# A nanobody against an Achromobacter recombinase, swap by swap

Our starting design is a nanobody that rests two of its loops, CDR2 and CDR3, against a recombinase from Achromobacter. Every structure and binding outcome we discuss is computed, and none has been measured in the laboratory.

Here is the target, which may be one domain of the protein: MKGAPVSAAQKSFHDQLACRIGCVACRMDGNFNDYVSIHHIDGRTKPDAHWKVLPLCGSHHQDDGLAIAVHPRKTVFETRYGKQLDLLVWCIEQLQLQGQSVPEGALQAAGMLEVA

And here is the starting nanobody: ELQLVESGGGLVQAGGSLTVSCAASGFDFSKFAFGWSRQAPGKERELVAAILIMGSTKYADTVKGRFTISRDNAKNTLYLQMNSLKPEDTAMYYCAAKKLVLDDGKPVMVAYWGQGTQVTVSG

A model of the two together, with the target as the first chain:
């Protein structure tokens, strides 16, 4: 089944991750790198797929031999940097600390929002 | 039922140190952000320090460099280490568990408070 297209709110969230956080793995290594692409934690077809994302540089996203990339080495990546959904929670908290609004869909997908 | 119990308060001389703690039960501690707030007599309650779900911290300007908030998710316990204490730090100290709840279509931060522990700095 083909997944839904990226909504305007999802695109804005991806842009905020890229410009305000940069590569989350580089951040865990103590460096800042805003040359990133959007990695889908659970692929692109599930209803919340475009909310469950991480900003990653090329080396941490794809295997180019320079860093622990999530695609070919998921277990090693998670051992080094933490579980991917925990990294998403961390990214969202950094946006909140910067005073940025975080969309409801991202909060729900990250498990950070309960419905009353 | 969600419960927060502060302890460790007491009398300390200016320049001294004190650790207060907050034991939590009745909920999944690892899913909450936490904070310490304080209230001196005749003043409004003010945020002292906060610690987020993934461990990022925030401090009031008046305590930066002197106070350290931490959490131990395995023990369901929140801590505030207070160093270089001043008489102005005298207050009732409260811990709070905080979470976002969707209320009428908007996320709202909900806080659940403990009963407080008194810190008195003489000097």
């Amino acid at each position: 089944m083909k997944g839904a297209p990226v909504s305007a709110a999802q695109k804005s969230f991806h842009d905020q991750l890229a410009c305000r956080i940069g590569c989350v793995a580089c951040r865990m290594d103590g460096n800042f790198n805003d040359y990133v692409s959007i990695h889908h934690i659970d692929g692109r077809t599930k209803p919340d797929a475009h909310w469950k994302v991480l900003p990653l540089c090329g080396s941490h996203h794809q295997d180019d031999g320079l860093a622990i990339a999530v695609h070919p080495r998921k277990t090693v990546f998670e051992t080094r940097y933490g579980k991917q959904l925990d990294l998403l929670v961390w990214c969202i908290e950094q946006l909140q600390l910067q005073g940025q609004s975080v969309p409801e869909g991202a909060l729900q997908a990250a498990g950070m929002l309960e419905v009353a | 039922e969600l419960q927060l119990v502060e302890s460790g308060g007491g009398l300390v001389q200016a320049g001294g140190s004190l650790t207060v703690s907050c034991a939590a039960s009745g909920f999944d501690f690892s899913k909450f952000a936490f904070g310490w707030s304080r209230q001196a007599p005749g003043k409004e309650r003010e945020l002292v320090a906060a610690i987020l779900i993934m461990g990022s911290t925030k401090y009031a300007d008046t305590v930066k460099g002197r106070f350290t908030i931490s959490r131990d998710n395995a023990k369901n316990t929140l801590y505030l280490q207070m160093n270089s204490l001043k008489p102005e730090d005298t207050a009732m100290y409260y811990c709070a568990a905080k979470k976002l709840v969707l209320d009428d279509g908007k996320p709202v931060m909900v806080a659940y408070w403990g009963q407080g522990t008194q810190v008195t700095v003489s000097g």

We number each chain sequentially, without an antibody numbering scheme. In CDR2, Leu52, Ile53, Met54 and Ser56 lie along a helical stretch of the target, from Asp86 to Leu97. In CDR3, Lys99 through Leu102 follow the target's tail, making backbone hydrogen bonds with its Glu114 and Ala116.

## I53R

We begin in CDR2, where I53R replaces an isoleucine that touches target Val89 and Glu93 and hydrogen-bonds to Glu93 through its backbone. Predicted binding after this swap remains comparable, so we keep the starting design.

Arg53 retains Val89 and the backbone bond, stops packing against Glu93, and gains a hydrogen bond to the backbone of target Gly111. Gain and loss may roughly cancel.

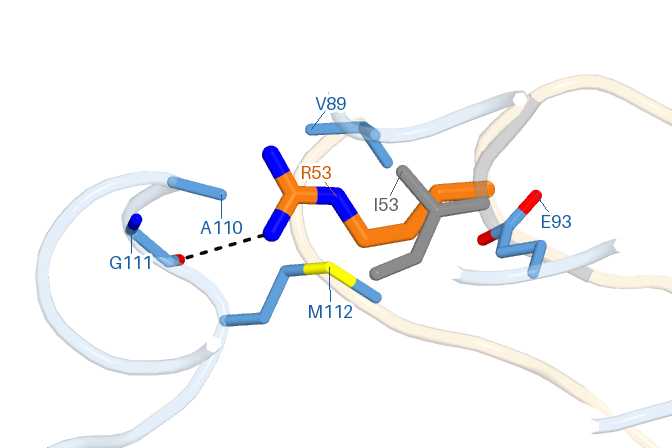
I53R beside target Val89, Glu93 and Gly111, with the old side chain gray, the new one orange and target residues blue. Here and below, any dashes link polar atoms that lie close in one sampled model; the text goes by what most predictions agree on, which may be fewer bonds.

## D103I

D103I replaces a CDR3 aspartate that has no lasting contact with the target. The prediction classes this variant as affinity-enhancing, and it becomes the best design so far.

Ile103 makes no lasting contact either, and target Ala116 loses both its packing with binder Val101 and its backbone bond with binder Leu102. The contacts do not explain the gain, though removing a negative charge might suit this acidic site.

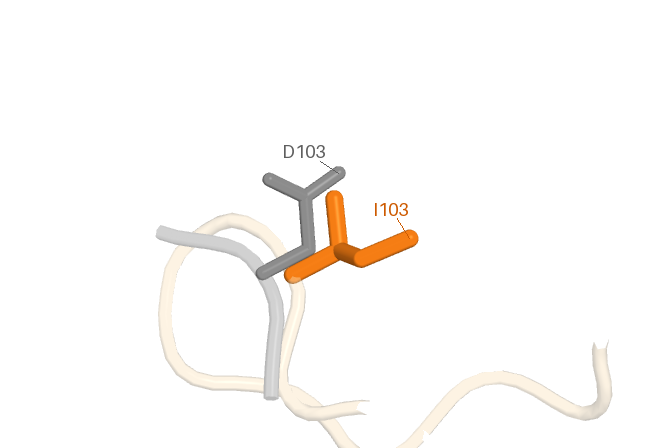
D103I, with no target residue near enough to draw.

## M109E

M109E puts a glutamate in place of a CDR3 methionine that also stays clear of the target. Compared with the best design so far, it is predicted to enhance affinity, and we carry D103I+M109E forward.

Glu109 finds no regular partner on the target, so the effect may be indirect. Notice that this swap adds a negative charge, so net charge alone cannot explain both gains.

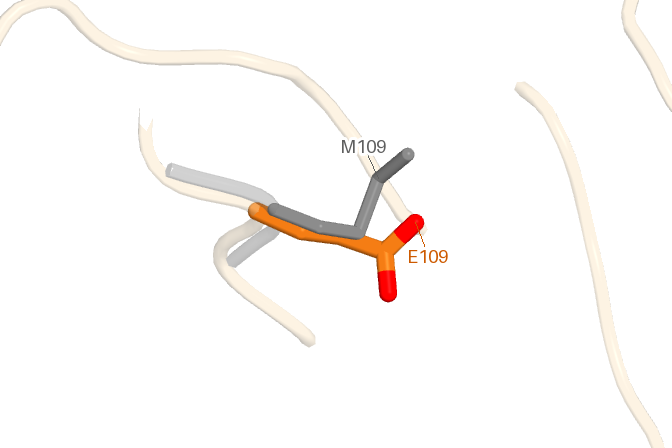
M109E, with no target residue within drawing range.

## K99D

K99D reverses the charge of a CDR3 lysine that forms a salt bridge with target Glu114. With this swap, the modelled hold on the target loosens sharply, and Lys99 stays.

The variant cannot be placed reliably, so we have no new contacts to read. The likely trouble is that attraction to Glu114 has become repulsion.

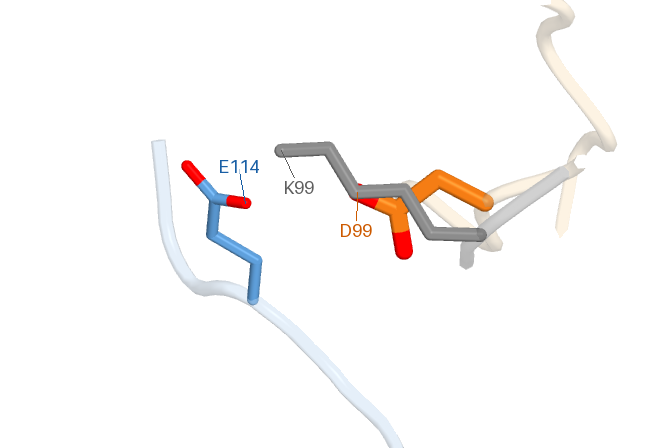
K99D near target Glu114, with the variant laid onto the earlier design's pose.

## L100T

Next door, L100T changes a leucine that leans on target Leu107 and pairs backbone to backbone with Glu114. Following the swap, predicted binding is reduced, so we keep leucine.

Thr100 preserves the backbone bond but touches target Leu113 instead of Leu107. The binder's Pro107, which by now rests against Leu113, loses that contact. A smaller, more polar side chain probably fills this hydrophobic patch less well.

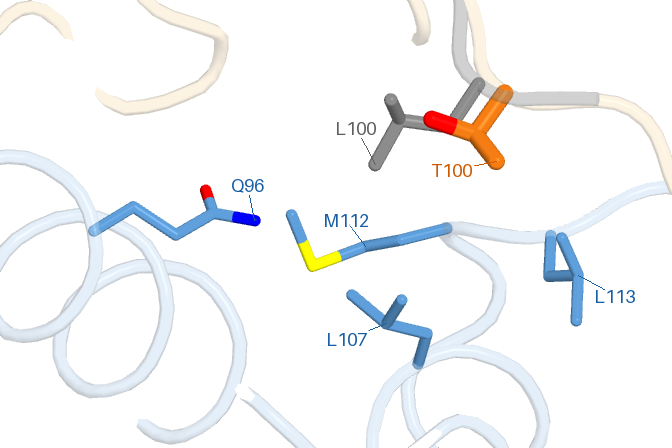
L100T among target Gln96, Leu107, Met112 and Leu113.

## K98I

K98I replaces a lysine near the base of CDR3 that does not consistently touch the target. Under this swap, computed affinity moves steeply downward, and we leave it behind.

No dependable bound arrangement emerges, and the contacts offer no explanation. Perhaps Lys98 helps shape the loop that presents its neighbors.

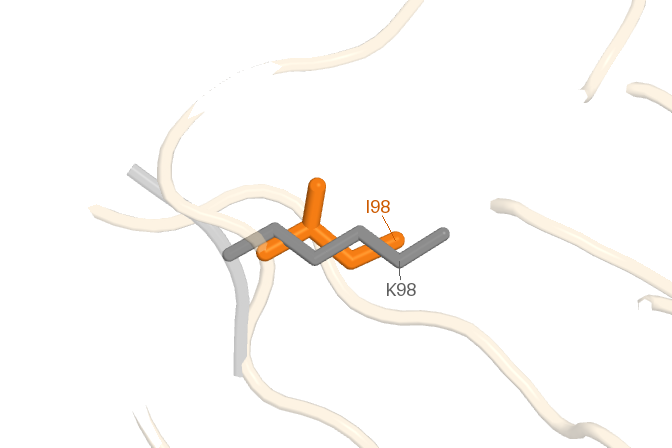
K98I superimposed on the earlier design's pose, with no target residue close enough to show.

## M54R

Back in CDR2, M54R replaces a methionine that nestles against target Asp86, Val89 and Trp90, its backbone bonded to Glu93. Predicted binding deteriorates greatly, and Met54 stays.

Yet Arg54 keeps those contacts, adding packing against Glu93 and a salt bridge with Asp86, while binder Pro107 parts from target Leu113. Partly burying a charge beside valine and tryptophan may cost more than the salt bridge returns.

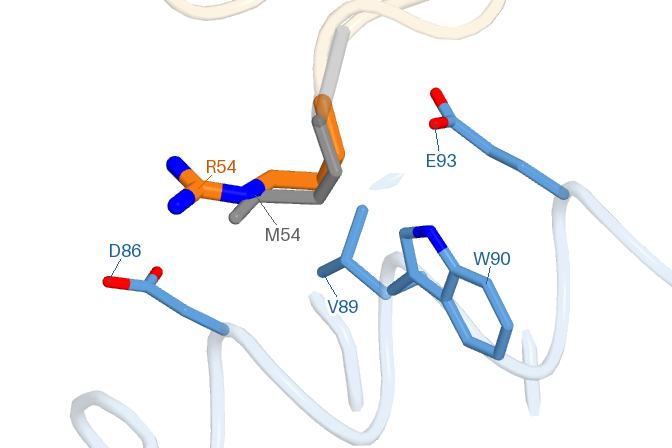
M54R with target Asp86, Val89, Trp90 and Glu93.

## S56D

S56D changes the CDR2 serine that hydrogen-bonds to target Gln94. This variant is classed as strongly affinity-reducing in the prediction, so we keep serine.

Asp56 still bonds to Gln94. Over in CDR3, Val101 gains contact with target Glu114, but Pro107 loses target Leu107 and Leu113. A negative charge may be unwelcome against this partly hydrophobic, partly acidic helix, shifting how the nanobody sits.

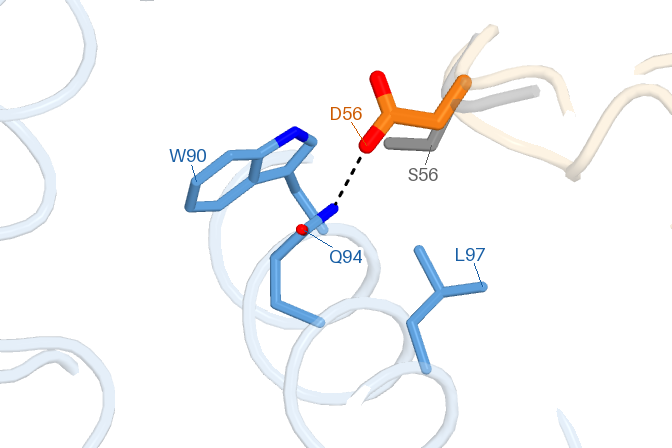
S56D beside target Trp90, Gln94 and Leu97.

## M54N

M54N puts a short, neutral amide where methionine meets target Asp86, Val89 and Trp90. Against the best design so far, it is predicted to reduce affinity severely, and we set it aside.

The variant's placement is too uncertain to describe. Taken with arginine, it suggests that this position needs methionine's nonpolar bulk.

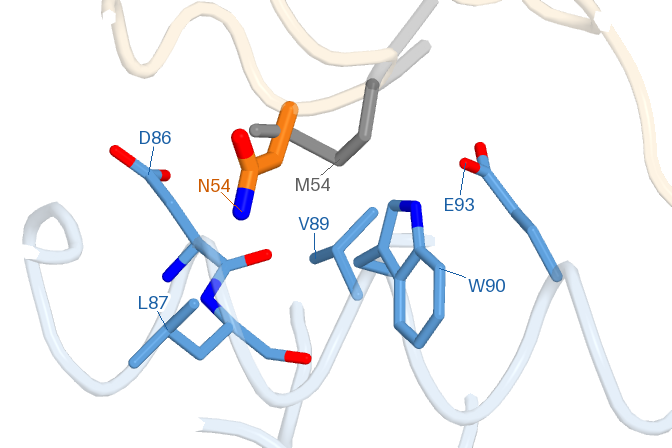
M54N with target Asp86, Leu87, Val89, Trp90 and Glu93.

## K99H

K99H puts histidine in place of the lysine that pairs with target Glu114. With this swap, the modelled hold is essentially unchanged, and we stay with D103I+M109E.

His99 lies against Glu114 without a salt bridge. The bridge therefore seems dispensable, and aspartate's penalty probably owes more to its negative charge.

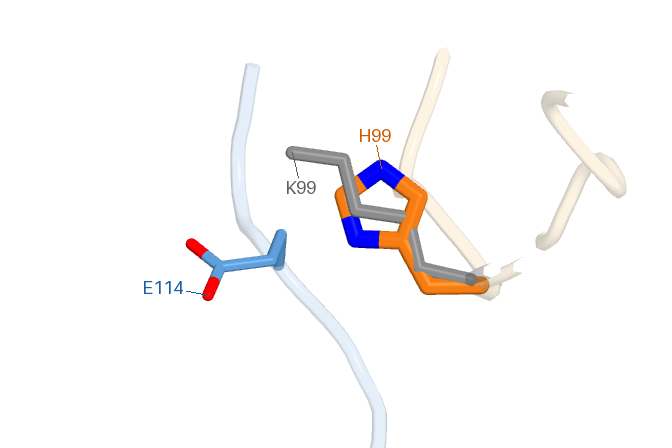
K99H next to target Glu114.

## L52N

L52N replaces the CDR2 leucine lying across target Glu93 and Leu97. Following this swap, predicted binding is greatly reduced, so Leu52 remains.

We get no trustworthy picture of the complex. Asparagine is close to leucine in size but polar, and is presumably a poor partner for Leu97.

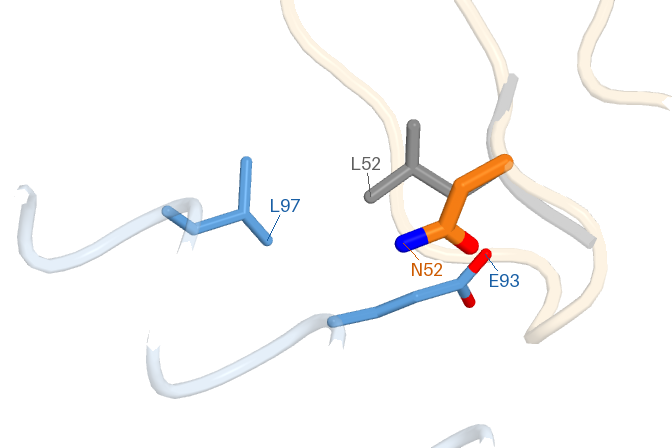
L52N near target Glu93 and Leu97, with the variant overlaid on the earlier design's pose.

## I53V

I53V trims one carbon from the isoleucine touching target Val89 and Glu93. Under this swap, expected affinity moves downward, and we keep isoleucine.

Val53 holds on to Val89 and the backbone bond but no longer packs against Glu93. Arginine loses that packing too, with no clear penalty, so perhaps its reach and extra hydrogen bond offer compensation that valine cannot.

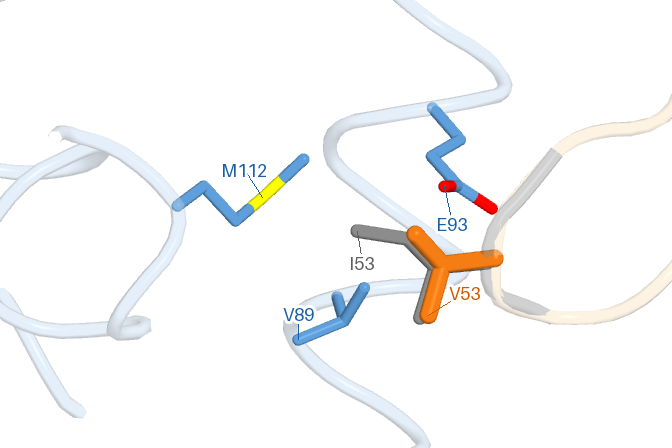
I53V beside target Val89, Glu93 and Met112.

## P107I

P107I changes the binder's CDR3 proline that rests on the target's Leu107 and Leu113. Predicted binding improves, making D103I+M109E+P107I the best design so far.

Ile107 keeps both leucines and also reaches target Glu104. Binder Val101 now touches target Glu114, and binder Leu102 regains its backbone bond with target Ala116. A larger hydrophobic side chain on a less constrained backbone may let the loop settle more closely.

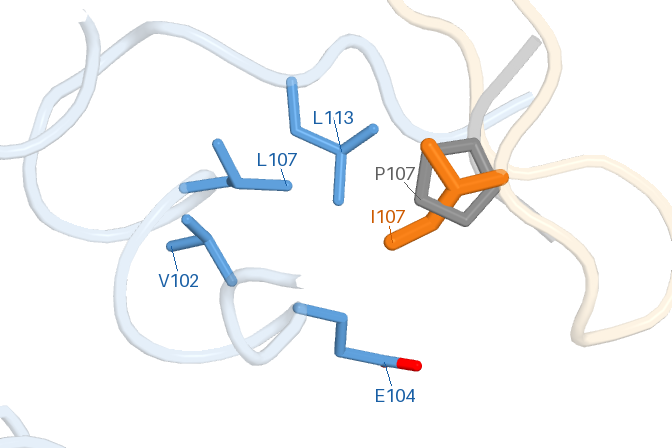
P107I among target Val102, Glu104, Leu107 and Leu113.

## M54N with P107I in place

M54N now appears on this updated background, where methionine still contacts target Asp86, Val89 and Trp90. The predicted classification is strongly affinity-reducing, and Met54 stays.

This time we can inspect the contacts. Asn54 hydrogen-bonds to the backbone of Trp90, touches Trp90 and target Glu93, and keeps its backbone bond, while binder Ile53 gains packing against Glu93. But Asp86 and Val89 are lost, and the new polar bond apparently cannot replace methionine's coverage of the helix.

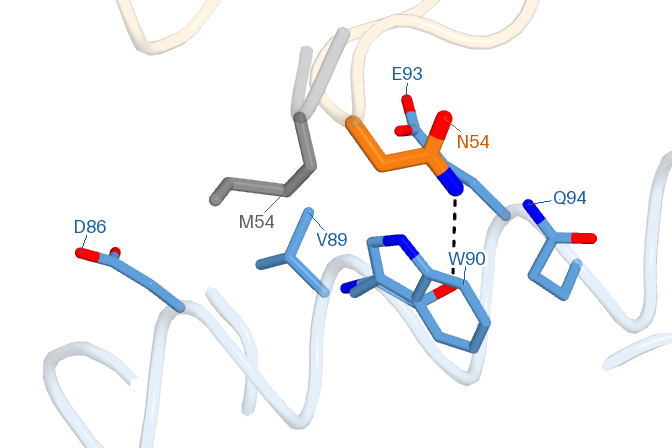
M54N with target Asp86, Val89, Trp90, Glu93 and Gln94.

## L52I

L52I exchanges the leucine on target Glu93 and Leu97 for its isomer. Compared with the best design so far, it is predicted to reduce affinity by a wide margin, so we keep leucine.

Ile52 touches the same residues, and binder Ile53 gains packing against Glu93, so the contacts leave the drop unexplained. Branching closer to the backbone may spoil the fit. Alongside asparagine, this suggests that shape matters here as well as hydrophobicity.

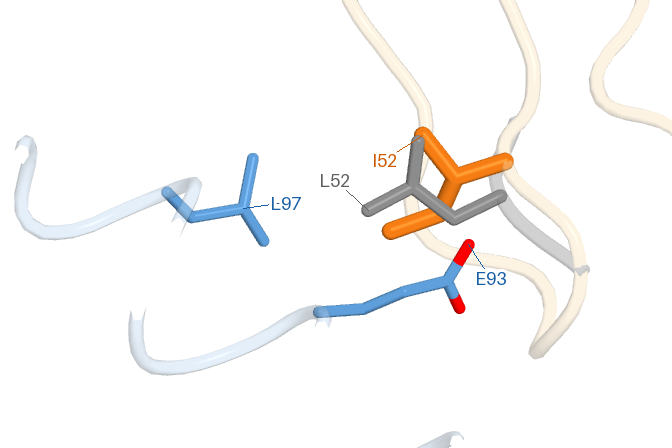
L52I against target Glu93 and Leu97.

## V101R

V101R introduces a positive charge where a CDR3 valine touches target Glu114. With this swap, the computed hold is about the same, and Val101 stays.

Arg101 packs against Glu114 and forms a salt bridge with it, while binder Lys99 gives up its own bridge and simply rests there. Binder Ile53 also gains packing against target Glu93. The salt bridge changes hands, which probably leaves little net gain.

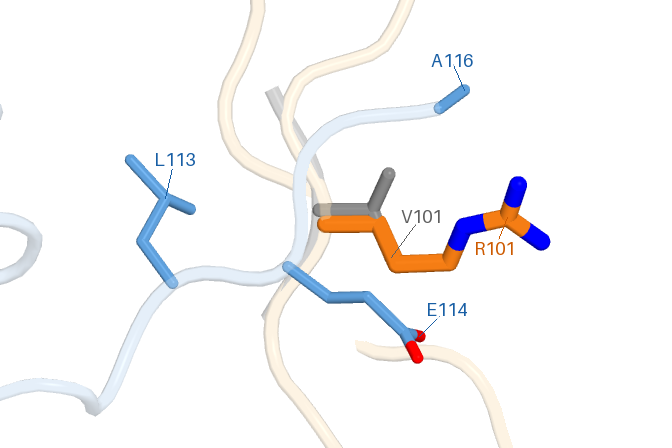
V101R beside target Leu113, Glu114 and Ala116.

## D103I+M109E+P107I

Our best design overall carries D103I+M109E+P107I, all in CDR3. It is predicted to bind far better than the start, and its interface is modelled with confidence.

Here is its sequence: ELQLVESGGGLVQAGGSLTVSCAASGFDFSKFAFGWSRQAPGKERELVAAILIMGSTKYADTVKGRFTISRDNAKNTLYLQMNSLKPEDTAMYYCAAKKLVLIDGKIVEVAYWGQGTQVTVSG

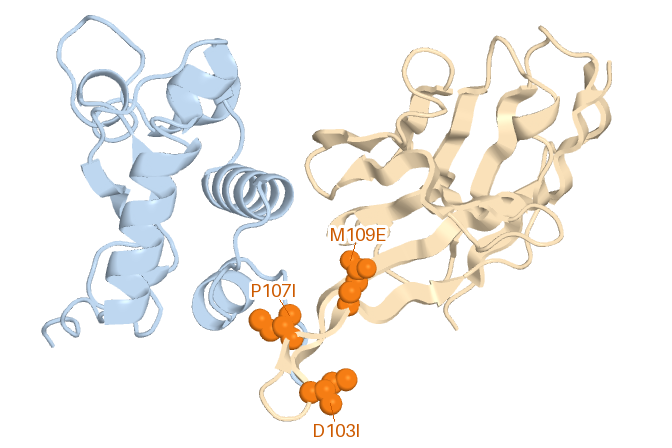
The whole final complex, with the target pale blue, the binder pale orange and the side chains that differ from the start as orange spheres.

So what does this target want from a binder? Along its helix, the predictions favor a closely fitted CDR2: leucine at 52 against target Glu93 and Leu97, methionine at 54 over Val89 and Trp90, and a small, neutral serine at 56 bonding to Gln94. Binder position 53 accepts isoleucine or, on the starting background, arginine.

Along the target's tail, they favor backbone pairing through binder Leu100 and Leu102, with those side chains and binder Ile107 covering the patch around target Leu107 and Leu113. Facing target Glu114, lysine or histidine serves at 99, and valine or arginine at 101. They also favor binder Lys98, Ile103 and Glu109, for reasons that direct contacts do not reveal.

The predictions argue against aspartate at 56 or 99, polar replacements at 52, 54 or 100, isoleucine at 52 or 98, and valine at 53. Nor do they reward a salt bridge for its own sake: acidic as this site is, they favor keeping its hydrophobic patches snugly covered.